The binder covers a stretch of helices and loops on an acetyltransferase from Staphylococcus and reaches onto the neighbouring strands, a surface of mixed greasy and polar side chains. It is a 77-residue helical minibinder. All structures and binding effects described here are computed, and none has been measured.

Target sequence: MTIRCAKDNELKLINKVIPKLFKEAMMVNFDLSDASLRDMSNQLLLQGAKYYVLIEENICKGFVLIDKKTDYLEQQDYGFIYELYVFEGYRRQGFAKKLIYFVNDFFKSQHIGEVRLNVNVQNKARLLYEKVGFQERNITMSMKVVE

Starting binder: SLDEVVRQLTPEEKARFGEYLREAVQMVRGNPDNLEFAADFLDDVAARSDSPLLAQALRMLSEQIREQYERQRRASQ

Predicted structure:
């Protein structure tokens, strides 16, 4: 098993599935073309984000999109996970956890002491994130206006 | 249309829009009952954006998500 920066063949695979990933996950047919969805991912890549792929038996089984960000309020850099994905058929085999450990080691090697992500409090993936060591930083709360 | 507005975004604005879309995806993934939460999130980031065009795109996306949420609620009742 190897986790490495995506090469052109893996980028083509990822690019092919990007529109499907957005549309299937949202369960909504919103007015965004496949080209626009791919371009949004490509703009992150052009700004320095990178895909890392988990390869086992010459098969790409998952990927993560990450970048370094700066917290100007705390005046420090942190790692950020934009997307963590395990292809259908390979789920529940620990690959997501392996990708997270890779991300931690990747930023540790760059002397970056914190990795962040955004997750909804109702998303089941939160349990995995907490188990591997993520802690809450921010909570958005809402109240319906009555009357 | 939303696609037309998104195409007019700068590279940096497109990257930010994509980031917010990915966050909304994570909120909904596997549970359509979270569509309203995703729309609320998008409205919140739109209200805090200092880019009028990016804010417009986020609000248009939020509106489409709310319309889908309402359709799904009616179909499940």
């Amino acid at each position: 098993m190897t986790i490495r920066c995506a090469k052109d063949n893996e980028l083509k695979l990822i690019n092919k599935v990007i529109p499907k990933l957005f549309k299937e996950a949202m369960m909504v047919n919103f007015d965004l073309s496949d080209a626009s969805l791919r371009d949004m991912s490509n703009q992150l890549l052009l700004q320095g984000a990178k895909y890392y792929v988990l390869i086992e038996e010459n098969i790409c089984k998952g990927f993560v999109l990450i970048d370094k960000k700066t917290d100007y309020l705390e005046q420090q850099d942190y790692g950020f996970i934009y997307e963590l994905y395990v292809f259908e058929g390979y789920r529940r085999q620990g690959f997501a956890k392996k990708l997270i450990y890779f991300v931690n080691d990747f930023f540790k090697s760059q002397h970056i002491g914190e990795v962040r992500l955004n997750v909804n409090v109702q998303n089941k993936a939160r349990l995995l994130y907490e188990k591997v060591g993520f802690q809450e930083r921010n909570i958005t709360m809402s109240m319906k206006v009555v009357e | 249309s939303l696609d037309e507005v998104v195409r007019q975004l700068t590279p940096e604005e497109k990257a930010r829009f994509g980031e917010y879309l990915r966050e909304a995806v994570q909120m909904v993934r596997g549970n359509p009952d979270n569509l309203e939460f995703a729309a609320d999130f998008l409205d919140d980031v739109a209200a805090r954006s200092d880019s009028p065009l990016l804010a417009q795109a986020l609000r248009m996306l939020s509106e489409q998500i709310r319309e889908q949420y309402e359709r799904q609620r009616r179909a499940s009742q």

Each variant is compared with the parent sequence, meaning the best design so far. Mutations are always in the binder.

Q: Binder E12, in helix 2, grazes target Q47. Does E12Q make the predicted association less stable?

A: No, stability is about the same. The glutamine is just as peripheral, so the charge probably matters little. The parent sequence stays.

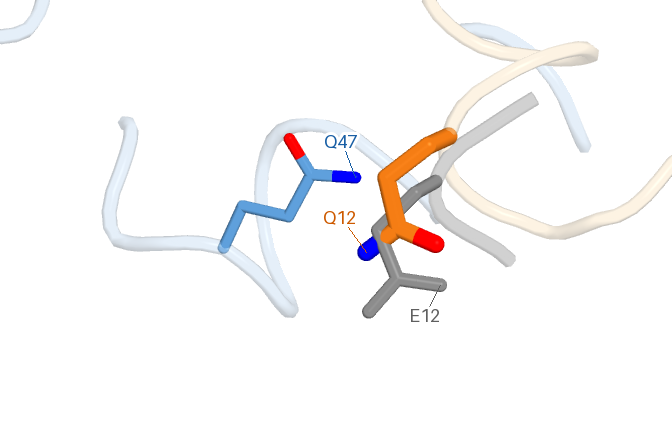
E12Q beside target Q47, with the old side chain gray, the new one orange and target residues blue. In every panel, a dashed line is a polar contact in that particular model; some don't hold up in repeat predictions, and the text doesn't count them.

Q: Binder R22, in helix 2, rests against target F22, Y82 and E83 and hydrogen-bonds to S41. Is R22F predicted to be affinity-enhancing, affinity-reducing or neutral?

A: Affinity-enhancing. The phenylalanine gives up the hydrogen bond, keeps the other neighbours and adds target I18, L44 and L65. This largely hydrophobic pocket probably suits a nonpolar ring better than a charged group. R22F is carried forward.

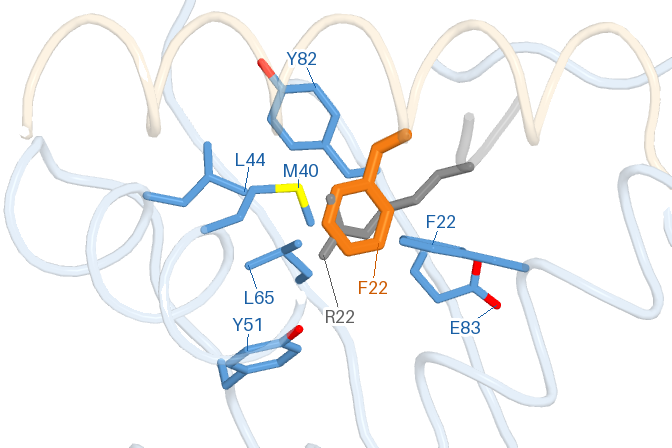
R22F among target F22, L44, L65, Y82 and E83.

Q: Binder N31, in a loop, lies at the fringe of target M27, N120 and Q122. In the model, does N31E weaken binding?

A: No, binding looks unaffected. The glutamate leans on target Q122 but forms no salt bridge. The mutation is not kept.

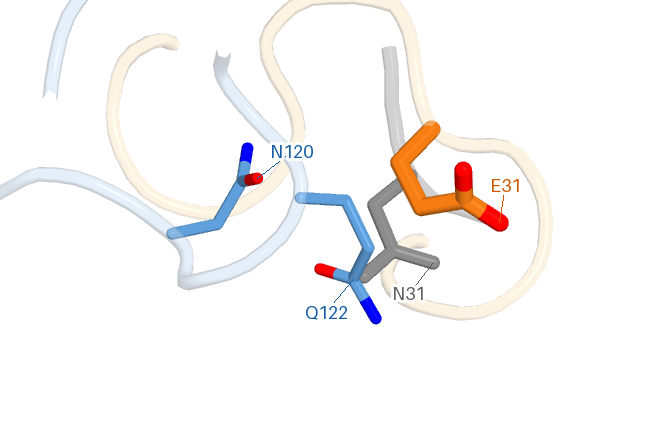
N31E near target N120 and Q122.

Q: Binder F22 sits among target I18, F22, L44, L65, Y82 and E83. Is predicted binding enhanced by F22Q?

A: No, it is greatly diminished. Glutamine hydrogen-bonds to target E83 and still meets F22, but loses the other four. One polar bond apparently cannot replace a filled hydrophobic pocket, and phenylalanine stays.

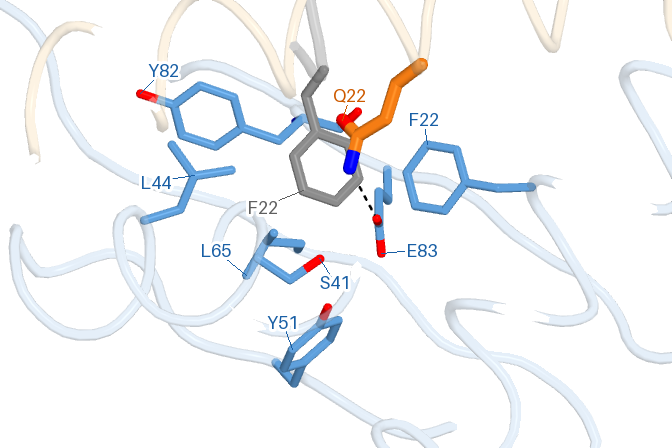
F22Q with target F22, L44, L65, Y82 and E83.

Q: Binder E23, in helix 2, forms a salt bridge with target K69 and lies against F80 and Y82. Is the E23D variant expected to bind worse than the parent sequence?

A: No, it is equivalent. The shorter aspartate loses the bridge and only brushes target F80 and N118, which suggests the bridge is dispensable. E23 is retained.

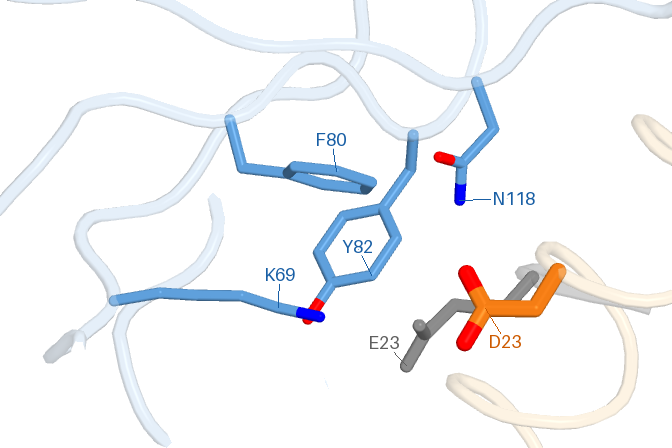
E23D near target K69, F80, Y82 and N118.

Q: Binder P32, in helix 3, touches target M27. Does P32M strengthen computed binding?

A: No, it stays about the same. Methionine meets the same residue and finds no further partner. The parent sequence stands.

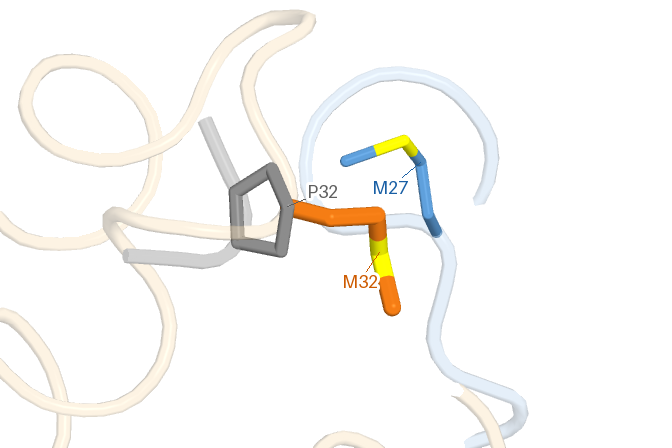
P32M beside target M27.

Q: Binder N31 only skims target M27, N120 and Q122. Does N31H make the modelled association less stable?

A: No, stability hardly changes. Histidine contacts target N120, Q122 and N123 and hydrogen-bonds to the Q122 backbone. Elsewhere, binder E19 loses its salt bridge to target K69, which may offset the gain. N31 remains.

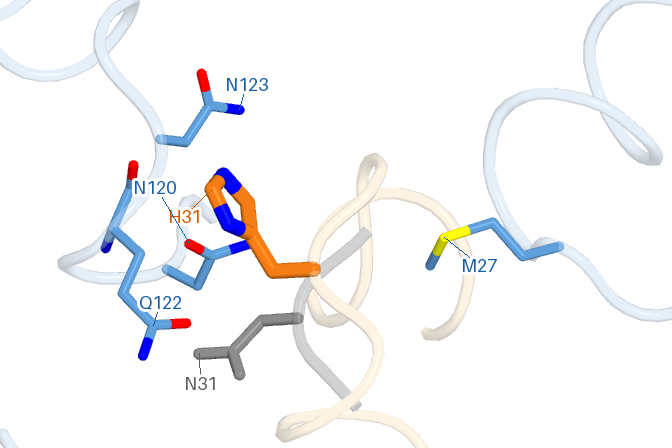
N31H with target M27, N120, Q122 and N123.

Q: Binder A15, in helix 2, sits against target Q43 and Q47. How does A15R classify in predicted affinity: enhancing, reducing or neutral?

A: Affinity-reducing. Arginine adds target L44 but makes no salt bridge, while binder F22 loses touch with target I18. Neutral variants lose that contact too, so the cause is uncertain, though a long, charged side chain may fit poorly here. Alanine stays.

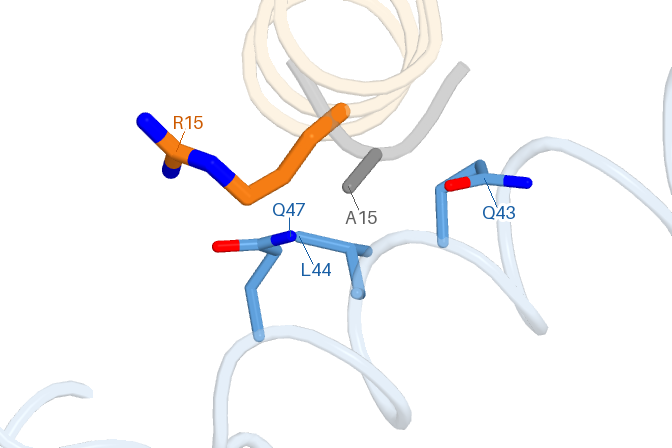
A15R against target Q43, L44 and Q47.

Q: Binder Q68, in helix 4, contacts target M27 and V28 and hydrogen-bonds to the M27 backbone. Is Q68E predicted to weaken binding?

A: No, binding looks unaffected. Glutamate lacks the amide hydrogen-bond donor and keeps only target V28, so that bond seems to contribute little. The mutation is set aside.

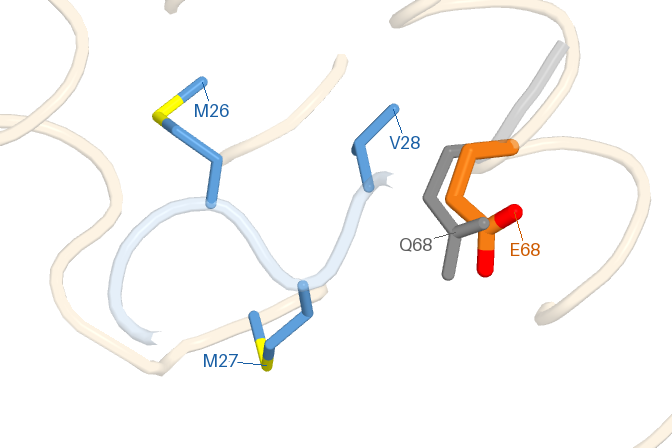
Q68E near target M26, M27 and V28.

Q: Binder N31 makes glancing contact with target M27, N120 and Q122. Is modelled binding enhanced by N31Q?

A: No, it is essentially unaltered. The longer amide settles on target Q122, as glutamate does, suggesting indifference to charge here. The parent sequence is unchanged.

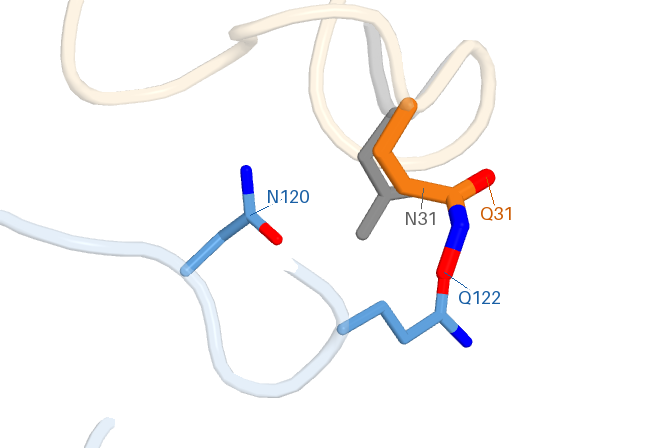
N31Q beside target N120 and Q122.

Q: Binder L35, in helix 3, leans on target M27. Is L35M computed to bind worse than the parent sequence?

A: No, it is equivalent. Methionine only grazes target M26 and V28, so close packing at this position seems unnecessary. Leucine is kept.

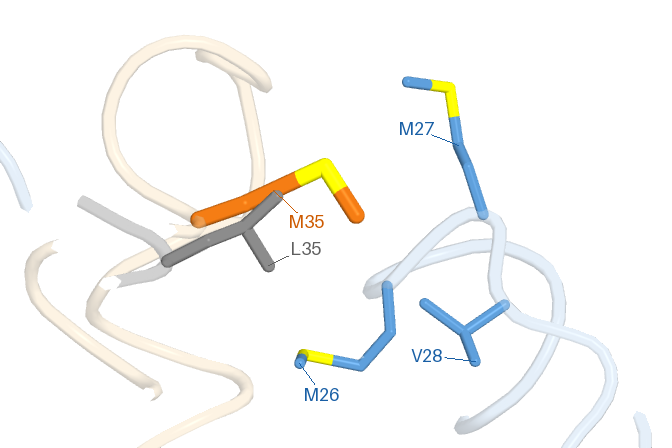
L35M near target M26, M27 and V28.

Q: The ring of binder F22 is surrounded by target I18, F22, L44, L65, Y82 and E83. Does F22Y strengthen predicted binding?

A: No, binding gets weaker. Tyrosine keeps all those neighbours except I18, but its hydroxyl gains no hydrogen bond to the target. Burying an unpaired polar group is a likely cost. Phenylalanine remains.

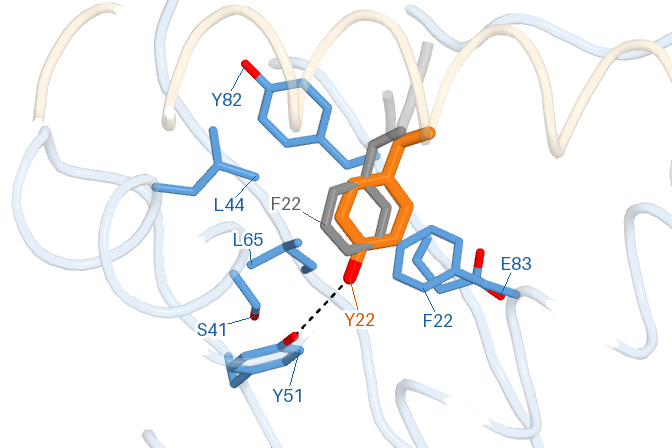
F22Y among target F22, S41, L44, L65, Y82 and E83.

Q: Binder L2, in helix 1, touches target L32 and makes a backbone hydrogen bond to D31. Does L2M make the computed association less stable?

A: No, stability is much the same. Methionine preserves both interactions and also lies against target F30 and D31. Either greasy side chain appears to serve, and L2 stays.

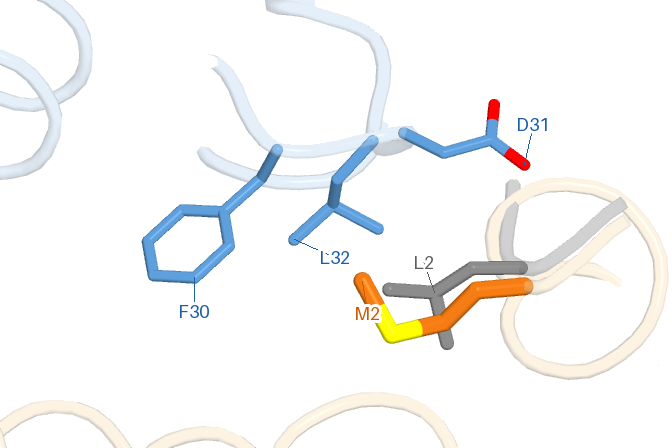
L2M along target F30, D31 and L32.

Q: Binder P32 rests on target M27. Classify P32W, by predicted affinity, as enhancing, reducing or neutral.

A: Neutral. Even tryptophan reaches only target M27, so its extra bulk probably goes unused. Proline is retained.

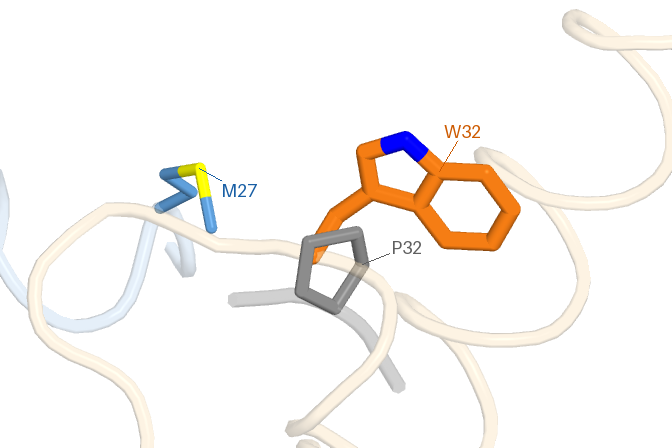
P32W next to target M27.

Q: Binder Q26, in helix 2, lies against target F80, Y82 and N118 and hydrogen-bonds to the backbone of I81 and Y82. Is Q26Y expected to weaken binding?

A: Yes, by a large margin. Tyrosine instead contacts target E83 and hydrogen-bonds to the L84 backbone, with a bond from its own backbone to N123. The original bonds are gone, and binder F22 loses target Y82. The slim amide probably fits the strand in a way the ring cannot. Q26 stays.

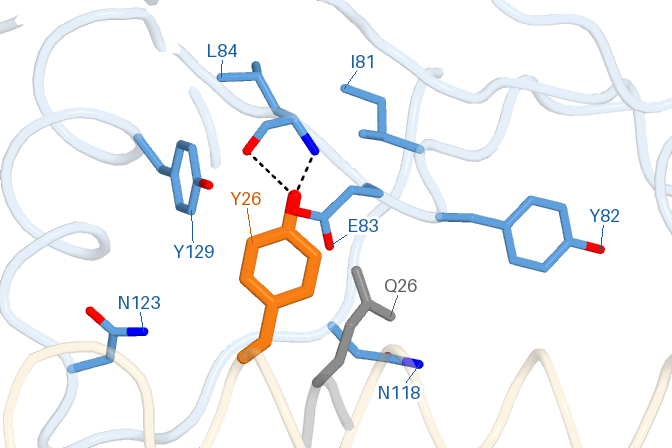
Q26Y with target I81, Y82, E83, L84, N118 and N123.

Q: Binder K14, in helix 2, touches target D39 and Q43 and forms a salt bridge with D39. Is computed binding enhanced by K14F?

A: No, it is sharply diminished. Phenylalanine adds target M40 but sets an uncharged ring against the D39 carboxylate. Binder R7 picks up a bridge to target D39, yet this does not rescue the variant. The site seems to prefer lysine's charge and flexibility, and K14 is kept.

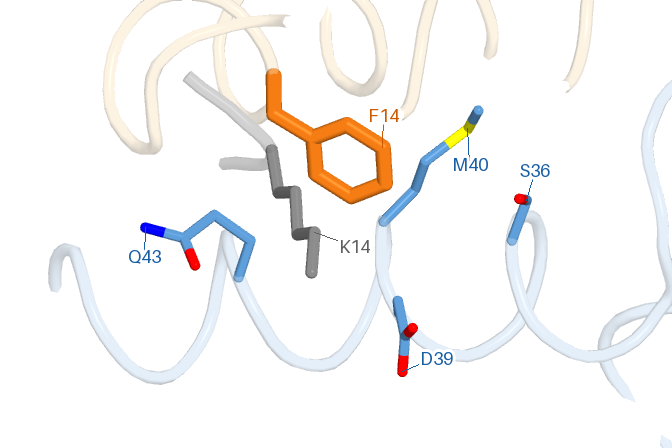
K14F near target S36, D39, M40 and Q43.

Q: Binder V25, in helix 2, presses on target F22 and M26. Is V25A predicted to bind worse than the parent sequence?

A: No, it is better. Alanine keeps both partners, while binder A24 gains target M26 and binder N31 gains target Q122. These contacts do not fully explain the result. A smaller side chain may let the helix settle closer, and alanine also favors helices more than valine does. V25A is carried forward.

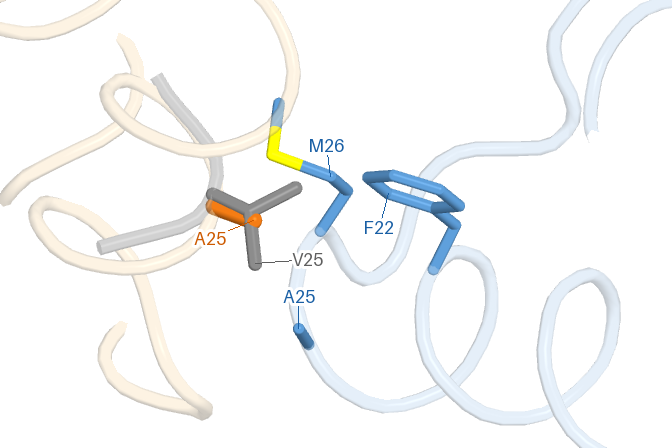
V25A against target F22, A25 and M26.

Q: Binder N31 now rests on target Q122. Does N31R strengthen modelled binding?

A: No, it stays about the same. Arginine adds target N120, but like the other replacements here it brings no clear benefit. The parent sequence stands.

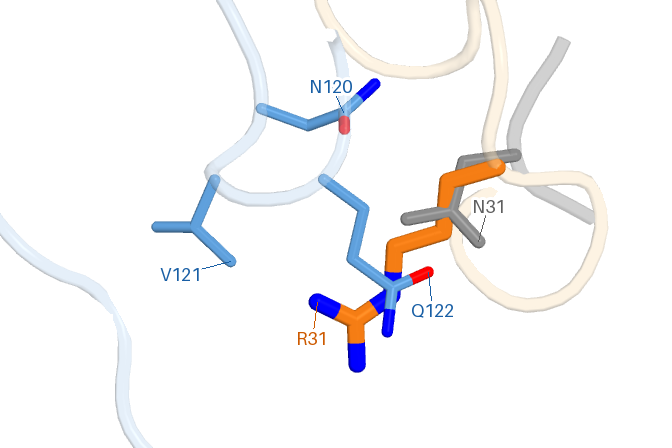
N31R near target N120, V121 and Q122.

The best design combines R22F and V25A. It is predicted to bind far better than the starting binder, and its modelled interface is a confident one.

Final binder: SLDEVVRQLTPEEKARFGEYLFEAAQMVRGNPDNLEFAADFLDDVAARSDSPLLAQALRMLSEQIREQYERQRRASQ

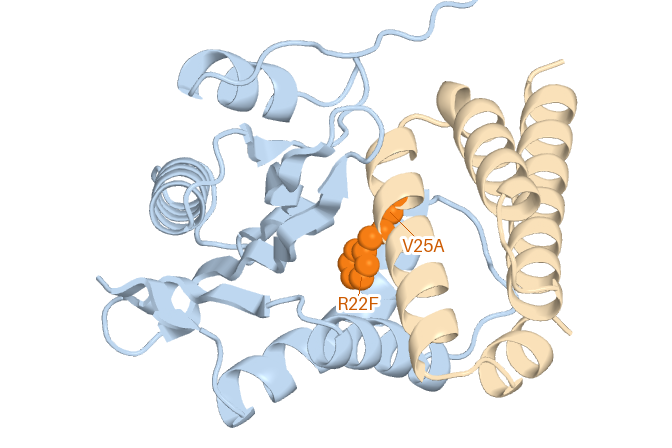
The final complex, with the target pale blue, the binder pale orange and the side chains that differ from the start as orange spheres.

The predictions favor a binder anchored by helix 2. Binder position 22 does best with a nonpolar ring in the pocket lined by target F22, L44, L65 and Y82, where phenylalanine beats arginine, glutamine and tyrosine. Position 25 favors small alanine against target F22 and M26. Two polar residues are worth preserving: binder Q26, bonded to the backbone of target I81 and Y82, and binder K14, paired with target D39. Around them, binder V6, F17, L21, L61 and I65 cover target M26, F30, L32 and M40, although no variant tests their contribution.

The predictions argue against polar groups at binder position 22, the aromatic replacements tried at 14 and 26, and arginine in place of alanine at 15. Binder positions 2, 12, 23, 31, 32, 35 and 68 tolerate the mutations tried without gaining from them, so extra contacts there do not by themselves improve predicted binding.